Researcher: The target is a tail assembly chaperone, or possibly one domain of it: MEKINAIKGGTEVQVNDKGDTIVCNFGSQEFYADFTELIDNLEKVKKYVAAEEFMRKPEIEQLRIMIGKTNEIMSDIDRVFGERTCKKVFGEITPSPILITDFFDQIIPIAQRYANGRNKELWEKYSRERNGGNINHNRNRQNRRHHK

The starting minibinder is: DDDRYLNVYVYPPPDDDPFPAFPLELSDDPPDDEPYDDPDVVPINININDLDDETIIRRVLRPVREKFGGIDPEEALLRVTFQLRLFLWELDR

Predicted structure:
């Protein structure tokens, strides 16, 4: 039987000390759409729980709402990063908002490094095609704008 | 100090890859009026104080779609949106 590993089509990220991994499919339009939607939903939840209307609710109601939103986020995480991702990352508990934020604080820089690496690779290919390898001239103009 | 700018430079894709580069950066310098040397590159500069979803759609996503219509515009829009959401997450820390 031949092995087909989704990791070869994406970036493998270790998520606990046991060596469990999840896959970030930076080459997939579906992953980009799902990840972007998940980030958007997290920001909407952050805005919602910071709003005066939410802060005026009784603490018990605030907790019930947060549990519901947490369950939705956990389902979305498993959809985006693969089955059992929340179990690998958070174990058998329902994570607090702090733990969920900590997860994304660690994943987002990894995603940025891959996006920046692709941007640099693509920019270098384009510059080489356009200028016959004279990248320094174009880079100096861009560096003058944003060097500091 | 309060005026920081998000700079986006959108490059056409190279011949052997359908995906355009979208480097992002922060700058303390206001935009200058000089034309960019390469007419195929789209320079975009947004004051961080004006960042919201509508501004990103209008100032970044729409020009990218208009400029690179020969590229898969939905893929380009998805990748631009992805990179901007990553950047906004880091700013909100």
């Amino acid at each position: 039987m031949e092995k087909i590993n989704a990791i070869k089509g994406g970036t493998e990220v270790q998520v606990n000390d046991k060596g469990d991994t999840i896959v970030c499919n930076f080459g997939s339009q579906e992953f980009y759409a799902d990840f972007t939607e998940l980030i958007d939903n997290l920001e909407k939840v952050k805005k919602y729980v910071a709003a005066e209307e939410f802060m005026r609710k009784p603490e018990i109601e605030q907790l019930r709402i947060m549990i519901g939103k947490t369950n939705e986020i956990m389902s979305d995480i498993d959809r985006v990063f693969g089955e059992r991702t929340c179990k690998k990352v958070f174990g058998e508990i329902t994570p607090s908002p702090i733990l969920i934020t900590d997860f994304f604080d660690q994943i987002i820089p990894i995603a940025q490094r891959y996006a920046n690496g692709r941007n640099k690779e693509l920019w270098e290919k384009y510059s080489r095609e356009r200028n016959g390898g004279n990248i320094n001239h174009n880079r100096n103009r861009q560096n003058r704008r944003h060097h500091k | 100090d309060d005026d920081r700018y998000l700079n986006v430079y959108v490059y056409p894709p190279p011949d052997d890859d359908p995906f355009p580069a979208f480097p992002l950066e922060l700058s303390d310098d206001p935009p200058d009026d000089e034309p960019y040397d390469d007419p195929d590159v789209v320079p975009i500069n947004i004051n961080i104080n004006d960042l919201d979803d509508e501004t990103i759609i209008r100032r970044v996503l729409r020009p990218v779609r208009e400029k690179f219509g020969g590229i898969d515009p939905e893929e380009a829009l998805l990748r631009v949106t992805f990179q901007l959401r990553l950047f906004l997450w880091e700013l909100d820390r």

Modeller: All structures and outcomes here are computed, and none has been checked by experiment.

Researcher: What does E25V do, in the binder's second strand?

Modeller: It comes out behind in the prediction. Glu25 has no lasting contact with the target, yet with valine the binder cannot be placed reliably. The contacts don't explain this.

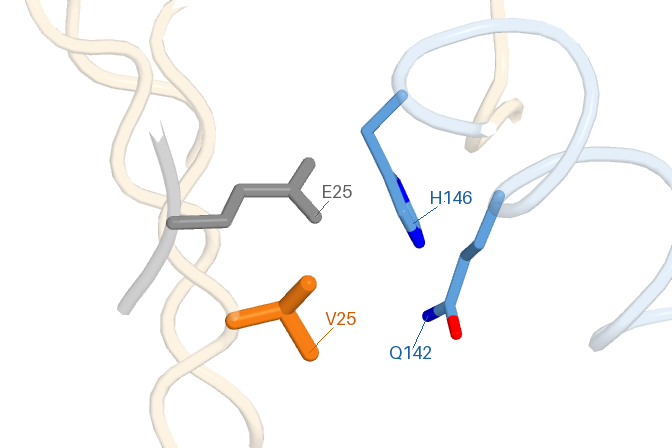
E25V overlaid on the parent's pose near target Gln142 and His146, with the old side chain gray, the new one orange and target residues blue. Only one of the repeated predictions is pictured each time, with dashes for its possible hydrogen bonds; only those that persist from model to model count as bonds in the text.

Researcher: And the loop mutation Y36T?

Modeller: Predicted binding is weaker, and the pose becomes uncertain. Binder Tyr36 makes no steady target contact, so any role for its ring is probably indirect.

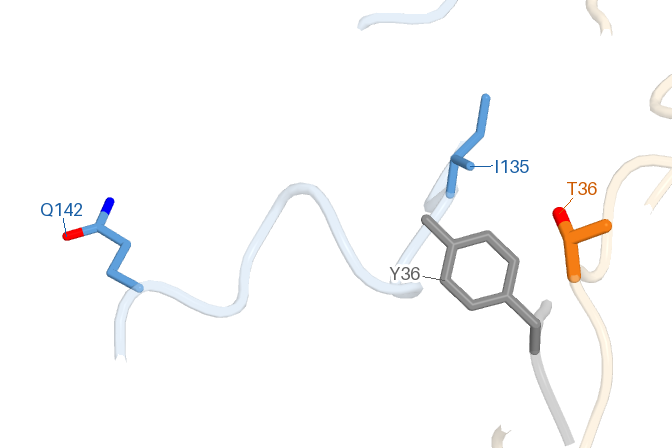
Y36T with target Ile135 and Gln142.

Researcher: How does A21L fare?

Modeller: It underperforms in silico. The binder's loop residue Ala21 rests against target Asn119 and Leu122, while leucine yields no trustworthy pose. The spot may suit a small side chain.

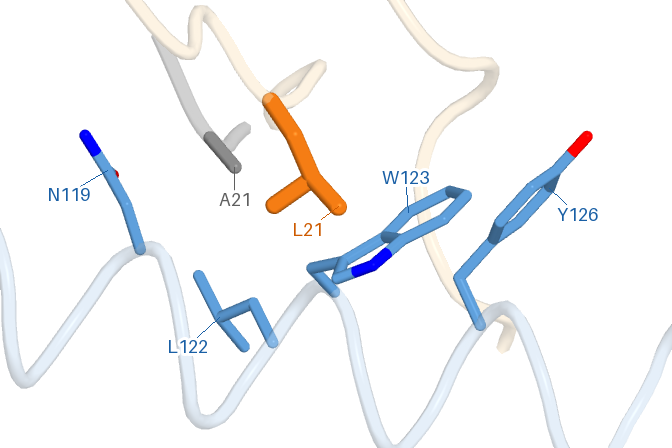
A21L with target Asn119, Leu122, Trp123 and Tyr126.

Researcher: What about P14R, in the same loop?

Modeller: It is predicted to weaken binding. Binder Pro14 lies against target Leu122 and Lys125. Arginine gives up proline's rigidity and brings positive charge near that lysine, either of which might explain why no clear pose emerges.

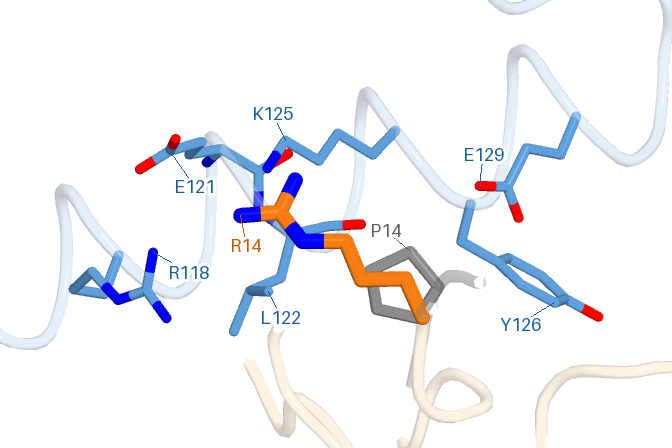
P14R overlaid on the parent's pose, with target Leu122, Lys125 and Glu129.

Researcher: Does F19I change anything?

Modeller: The variant is predicted to bind more weakly, and its placement is unreliable. Binder Phe19 only grazes target Leu122, so perhaps the ring supports the loop's shape in a way that branched isoleucine cannot.

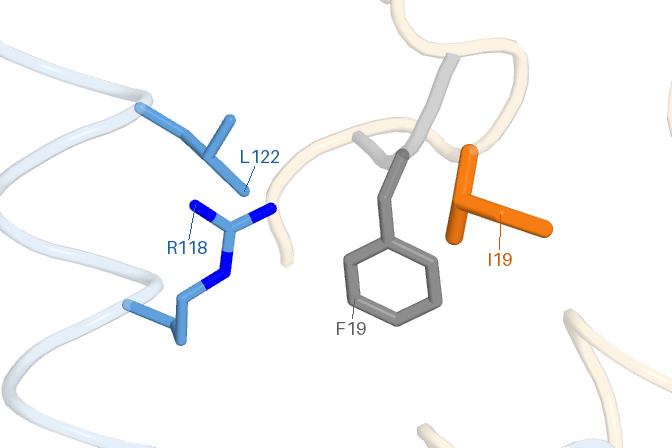
F19I overlaid on the parent's pose, with target Arg118 and Leu122.

Researcher: What happens with V41I+R85A+E90L?

Modeller: This step comes out behind in the prediction, without a dependable pose. The binder's loop residue Val41 has no stable target contact. In its second helix, Arg85 forms a salt bridge with target Asp40, and Glu90 leans on target Ile108 and Gln112. Removing the bridge is a plausible cost, but the mutations can't be judged separately.

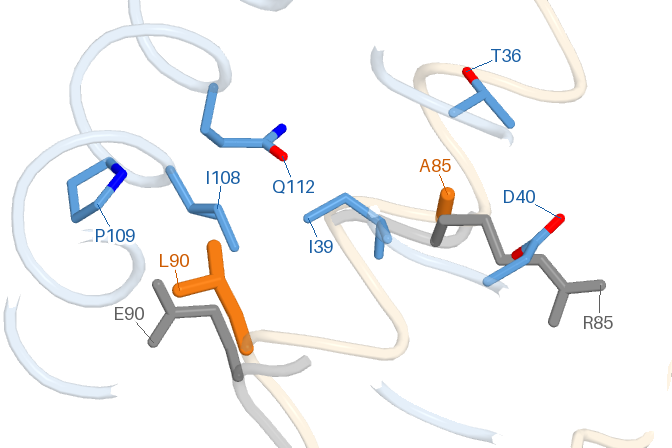
R85A and E90L with target Asp40, Ile108 and Gln112.

Researcher: What is the effect of D17Q?

Modeller: Predicted binding weakens. In the binder's loop, Asp17 pairs with target Arg118 and touches Leu122. Neutral glutamine cannot form a salt bridge, and the pose turns doubtful, which suggests the negative charge matters.

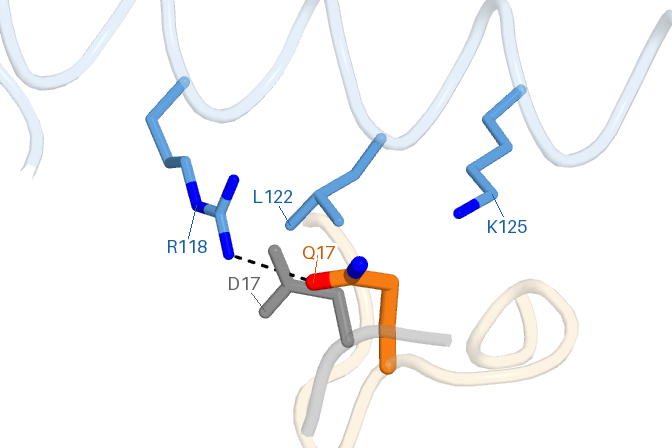
D17Q with target Arg118, Leu122 and Lys125.

Researcher: And P35Y?

Modeller: It underperforms the parent sequence in silico. The binder's loop residue Pro35 just brushes target Arg141, and tyrosine leaves the binding arrangement unresolved. So faint a contact explains little, though proline may help hold the loop in shape.

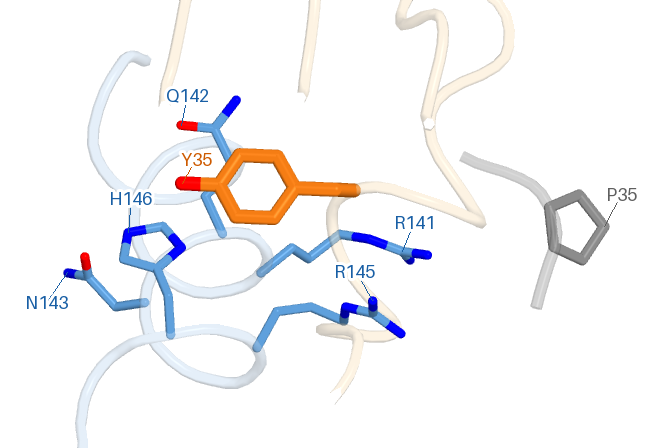
P35Y overlaid on the parent's pose, with target Arg141, Gln142 and Arg145.

Researcher: How about P31D+R79W+D92N?

Modeller: That combination is predicted to bind more tightly and becomes the parent sequence. In the binder's second helix, Arg79 hydrogen-bonds to and lies against target Tyr32. Tryptophan gives up that bond but covers Tyr32, Ala115, Arg118 and Leu122 of the target, a surface that plausibly suits a broad, uncharged ring.

Binder Asp92 sits near target Glu43, and asparagine removes that pairing of like charges without adding a steady contact. Binder loop position 31 has no regular target contact before or after. Better packing and less repulsion may both help, but no mutation can take the credit alone.

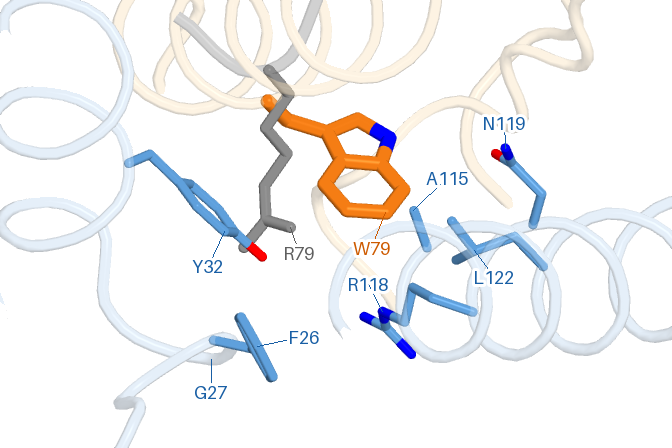
R79W with target Tyr32, Ala115, Arg118 and Leu122.

Researcher: What does V64I do, in the binder's first helix?

Modeller: It is predicted to weaken binding. Neither valine nor isoleucine here engages the target consistently. Elsewhere, binder Leu86 gains a backbone hydrogen bond to target Gln112, so the contacts don't account for the decline.

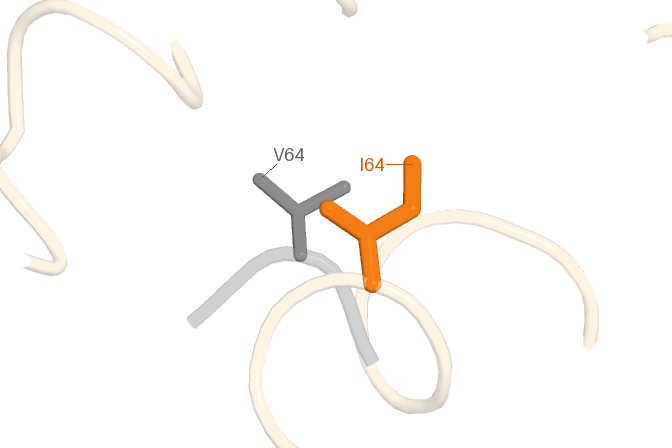
V64I, with no target residue close enough to be drawn.

Researcher: And Q83N, in the second helix?

Modeller: It comes out ahead in the prediction and is carried forward. Binder Gln83 touches target Ala115 and hydrogen-bonds to Asn119, and asparagine keeps just the bond. Meanwhile binder Trp79 gains packing against target Tyr114 and Asn119, plus a hydrogen bond to the latter, although binder Arg85 loses touch with target Thr36. The shorter amide may leave the tryptophan room to settle.

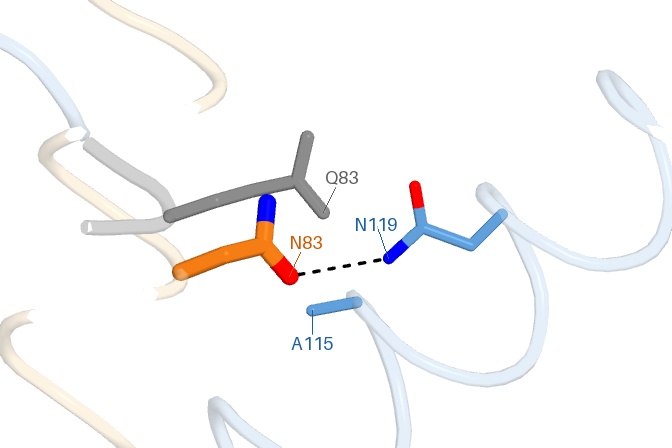
Q83N with target Ala115 and Asn119.

Researcher: How does D17E compare with that parent sequence?

Modeller: Predicted binding is stronger, so it joins the parent sequence. Like aspartate, binder Glu17 pairs with target Arg118 and touches Leu122, but it also lies along Lys125 and forms a salt bridge with it. The extra methylene seems to bring both positive groups within reach. Length alone appears insufficient, given the earlier result with glutamine.

The binder also gains packing from Pro14 to target Tyr126, a backbone hydrogen bond from Asp15 to target Lys125, and a hydrogen bond from Glu75 to target Gln29. Its Trp79 loses contact with target Tyr114.

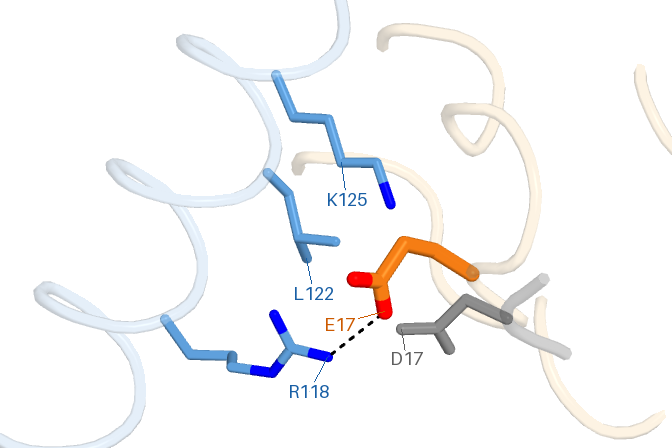
D17E with target Arg118, Leu122 and Lys125.

Researcher: What about the loop mutation Y11L?

Modeller: It is predicted to bind far more weakly, and no credible pose remains. Binder Tyr11 nestles against target Trp123 and Tyr126 and hydrogen-bonds to the tryptophan. Leucine has neither the ring nor the hydroxyl, so hydrophobicity alone is probably not enough.

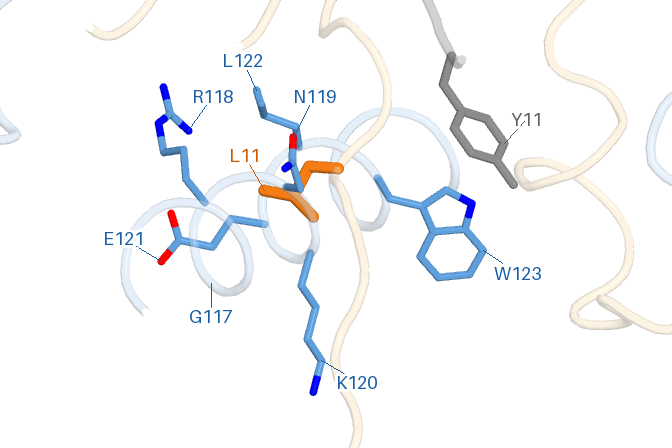
Y11L overlaid on the parent's pose, with target Asn119, Leu122 and Trp123.

Researcher: What comes of E17R+D40E+E75D?

Modeller: It falls far behind in the prediction, with the pose in doubt. Binder Glu17 bridges target Arg118 and Lys125, the binder's loop residue Asp40 pairs with target Arg130, and its helical Glu75 hydrogen-bonds to target Gln29. Arginine at 17 would face like charges, making it a likely culprit, but changing the reach of the other acids could also contribute.

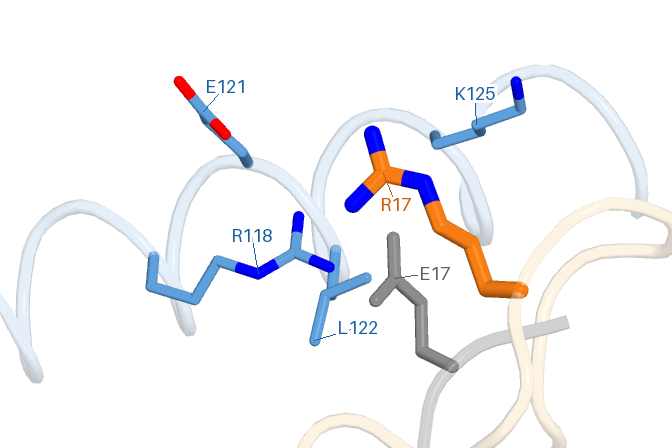
E17R with target Arg118, Leu122 and Lys125.

Researcher: And A21L on the current parent sequence?

Modeller: It underperforms in silico here too. Binder Ala21 touches target Leu122 and Trp123, and leucine adds Tyr126. Elsewhere, the binder's Tyr11, Asp32 and Leu78 gain contacts with target His137, Arg144 and Gln29, respectively.

However, binder Phe19 leaves target Tyr32, Phe22 loses its backbone hydrogen bond to target Asn119, and Glu75 loses its bond to target Gln29. The added bulk may displace the loop, costing more than the new contacts provide.

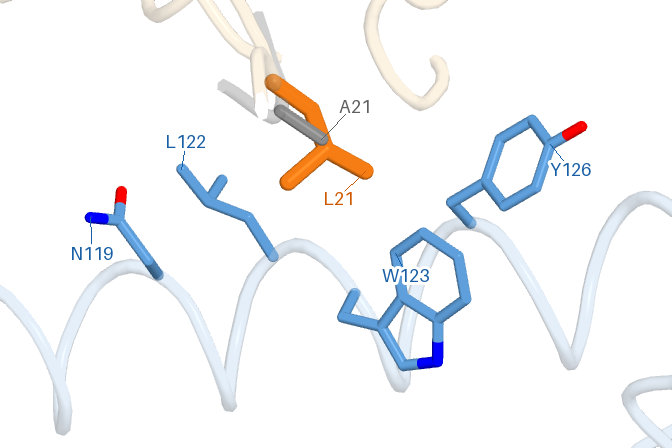
A21L with the parent overlaid on the new pose, beside target Asn119, Leu122, Trp123 and Tyr126.

Researcher: What does Y9F do, in the binder's first strand?

Modeller: Predicted binding is much weaker, and the binder has no convincing placement. Its Tyr9 makes no persistent target contact, so the interface offers no explanation. The missing hydroxyl might matter within the binder's own fold.

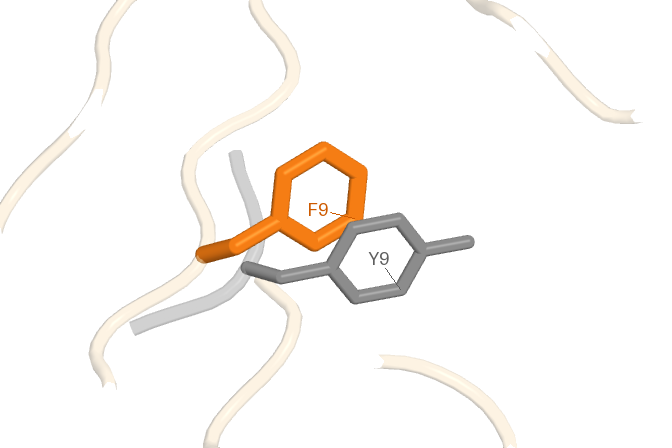
Y9F overlaid on the parent's pose, with no target residue close enough to be drawn.

Researcher: Which design is best overall?

Modeller: The one carrying D17E+P31D+R79W+Q83N+D92N, which far outperforms the start in silico and has a confidently predicted interface: DDDRYLNVYVYPPPDDEPFPAFPLELSDDPDDDEPYDDPDVVPINININDLDDETIIRRVLRPVREKFGGIDPEEALLWVTFNLRLFLWELNR

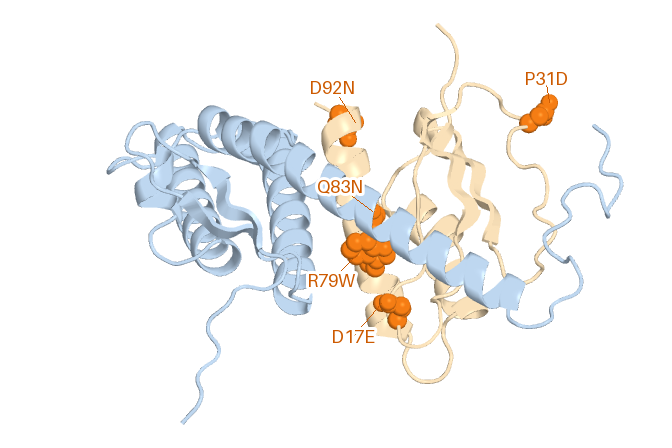
The final complex, target pale blue and binder pale orange, with side chains that differ from the start as orange spheres.

Researcher: So what does this target want from a binder?

Modeller: The predictions favor a helix and loops working together. On the binder's helix, hydrophobic Phe82, Leu86 and Trp89 cover target Phe35, Ile39, Phe104 and Ile108. Trp79 lies across target Tyr32 and Ala115, beside a short amide at binder position 83 that bonds to target Asn119. Binder Arg85 and Arg93 meet target Asp40 and Asp105.

In the binder's loops, the predictions favor tyrosine at 11 against target Trp123 and Tyr126, proline at 14, phenylalanine at 19 and small alanine at 21. Glutamate at 17 reaches target Arg118 and Lys125, while binder Asp38 and Asp40 pair with target Arg130.

They argue against bulk at binder position 21, losing the negative charge at 17, and probably placing positive charge near target Lys125. They also discourage treating residues without steady target contacts as free to change, as binder Tyr9, Glu25, Tyr36 and Val64 illustrate.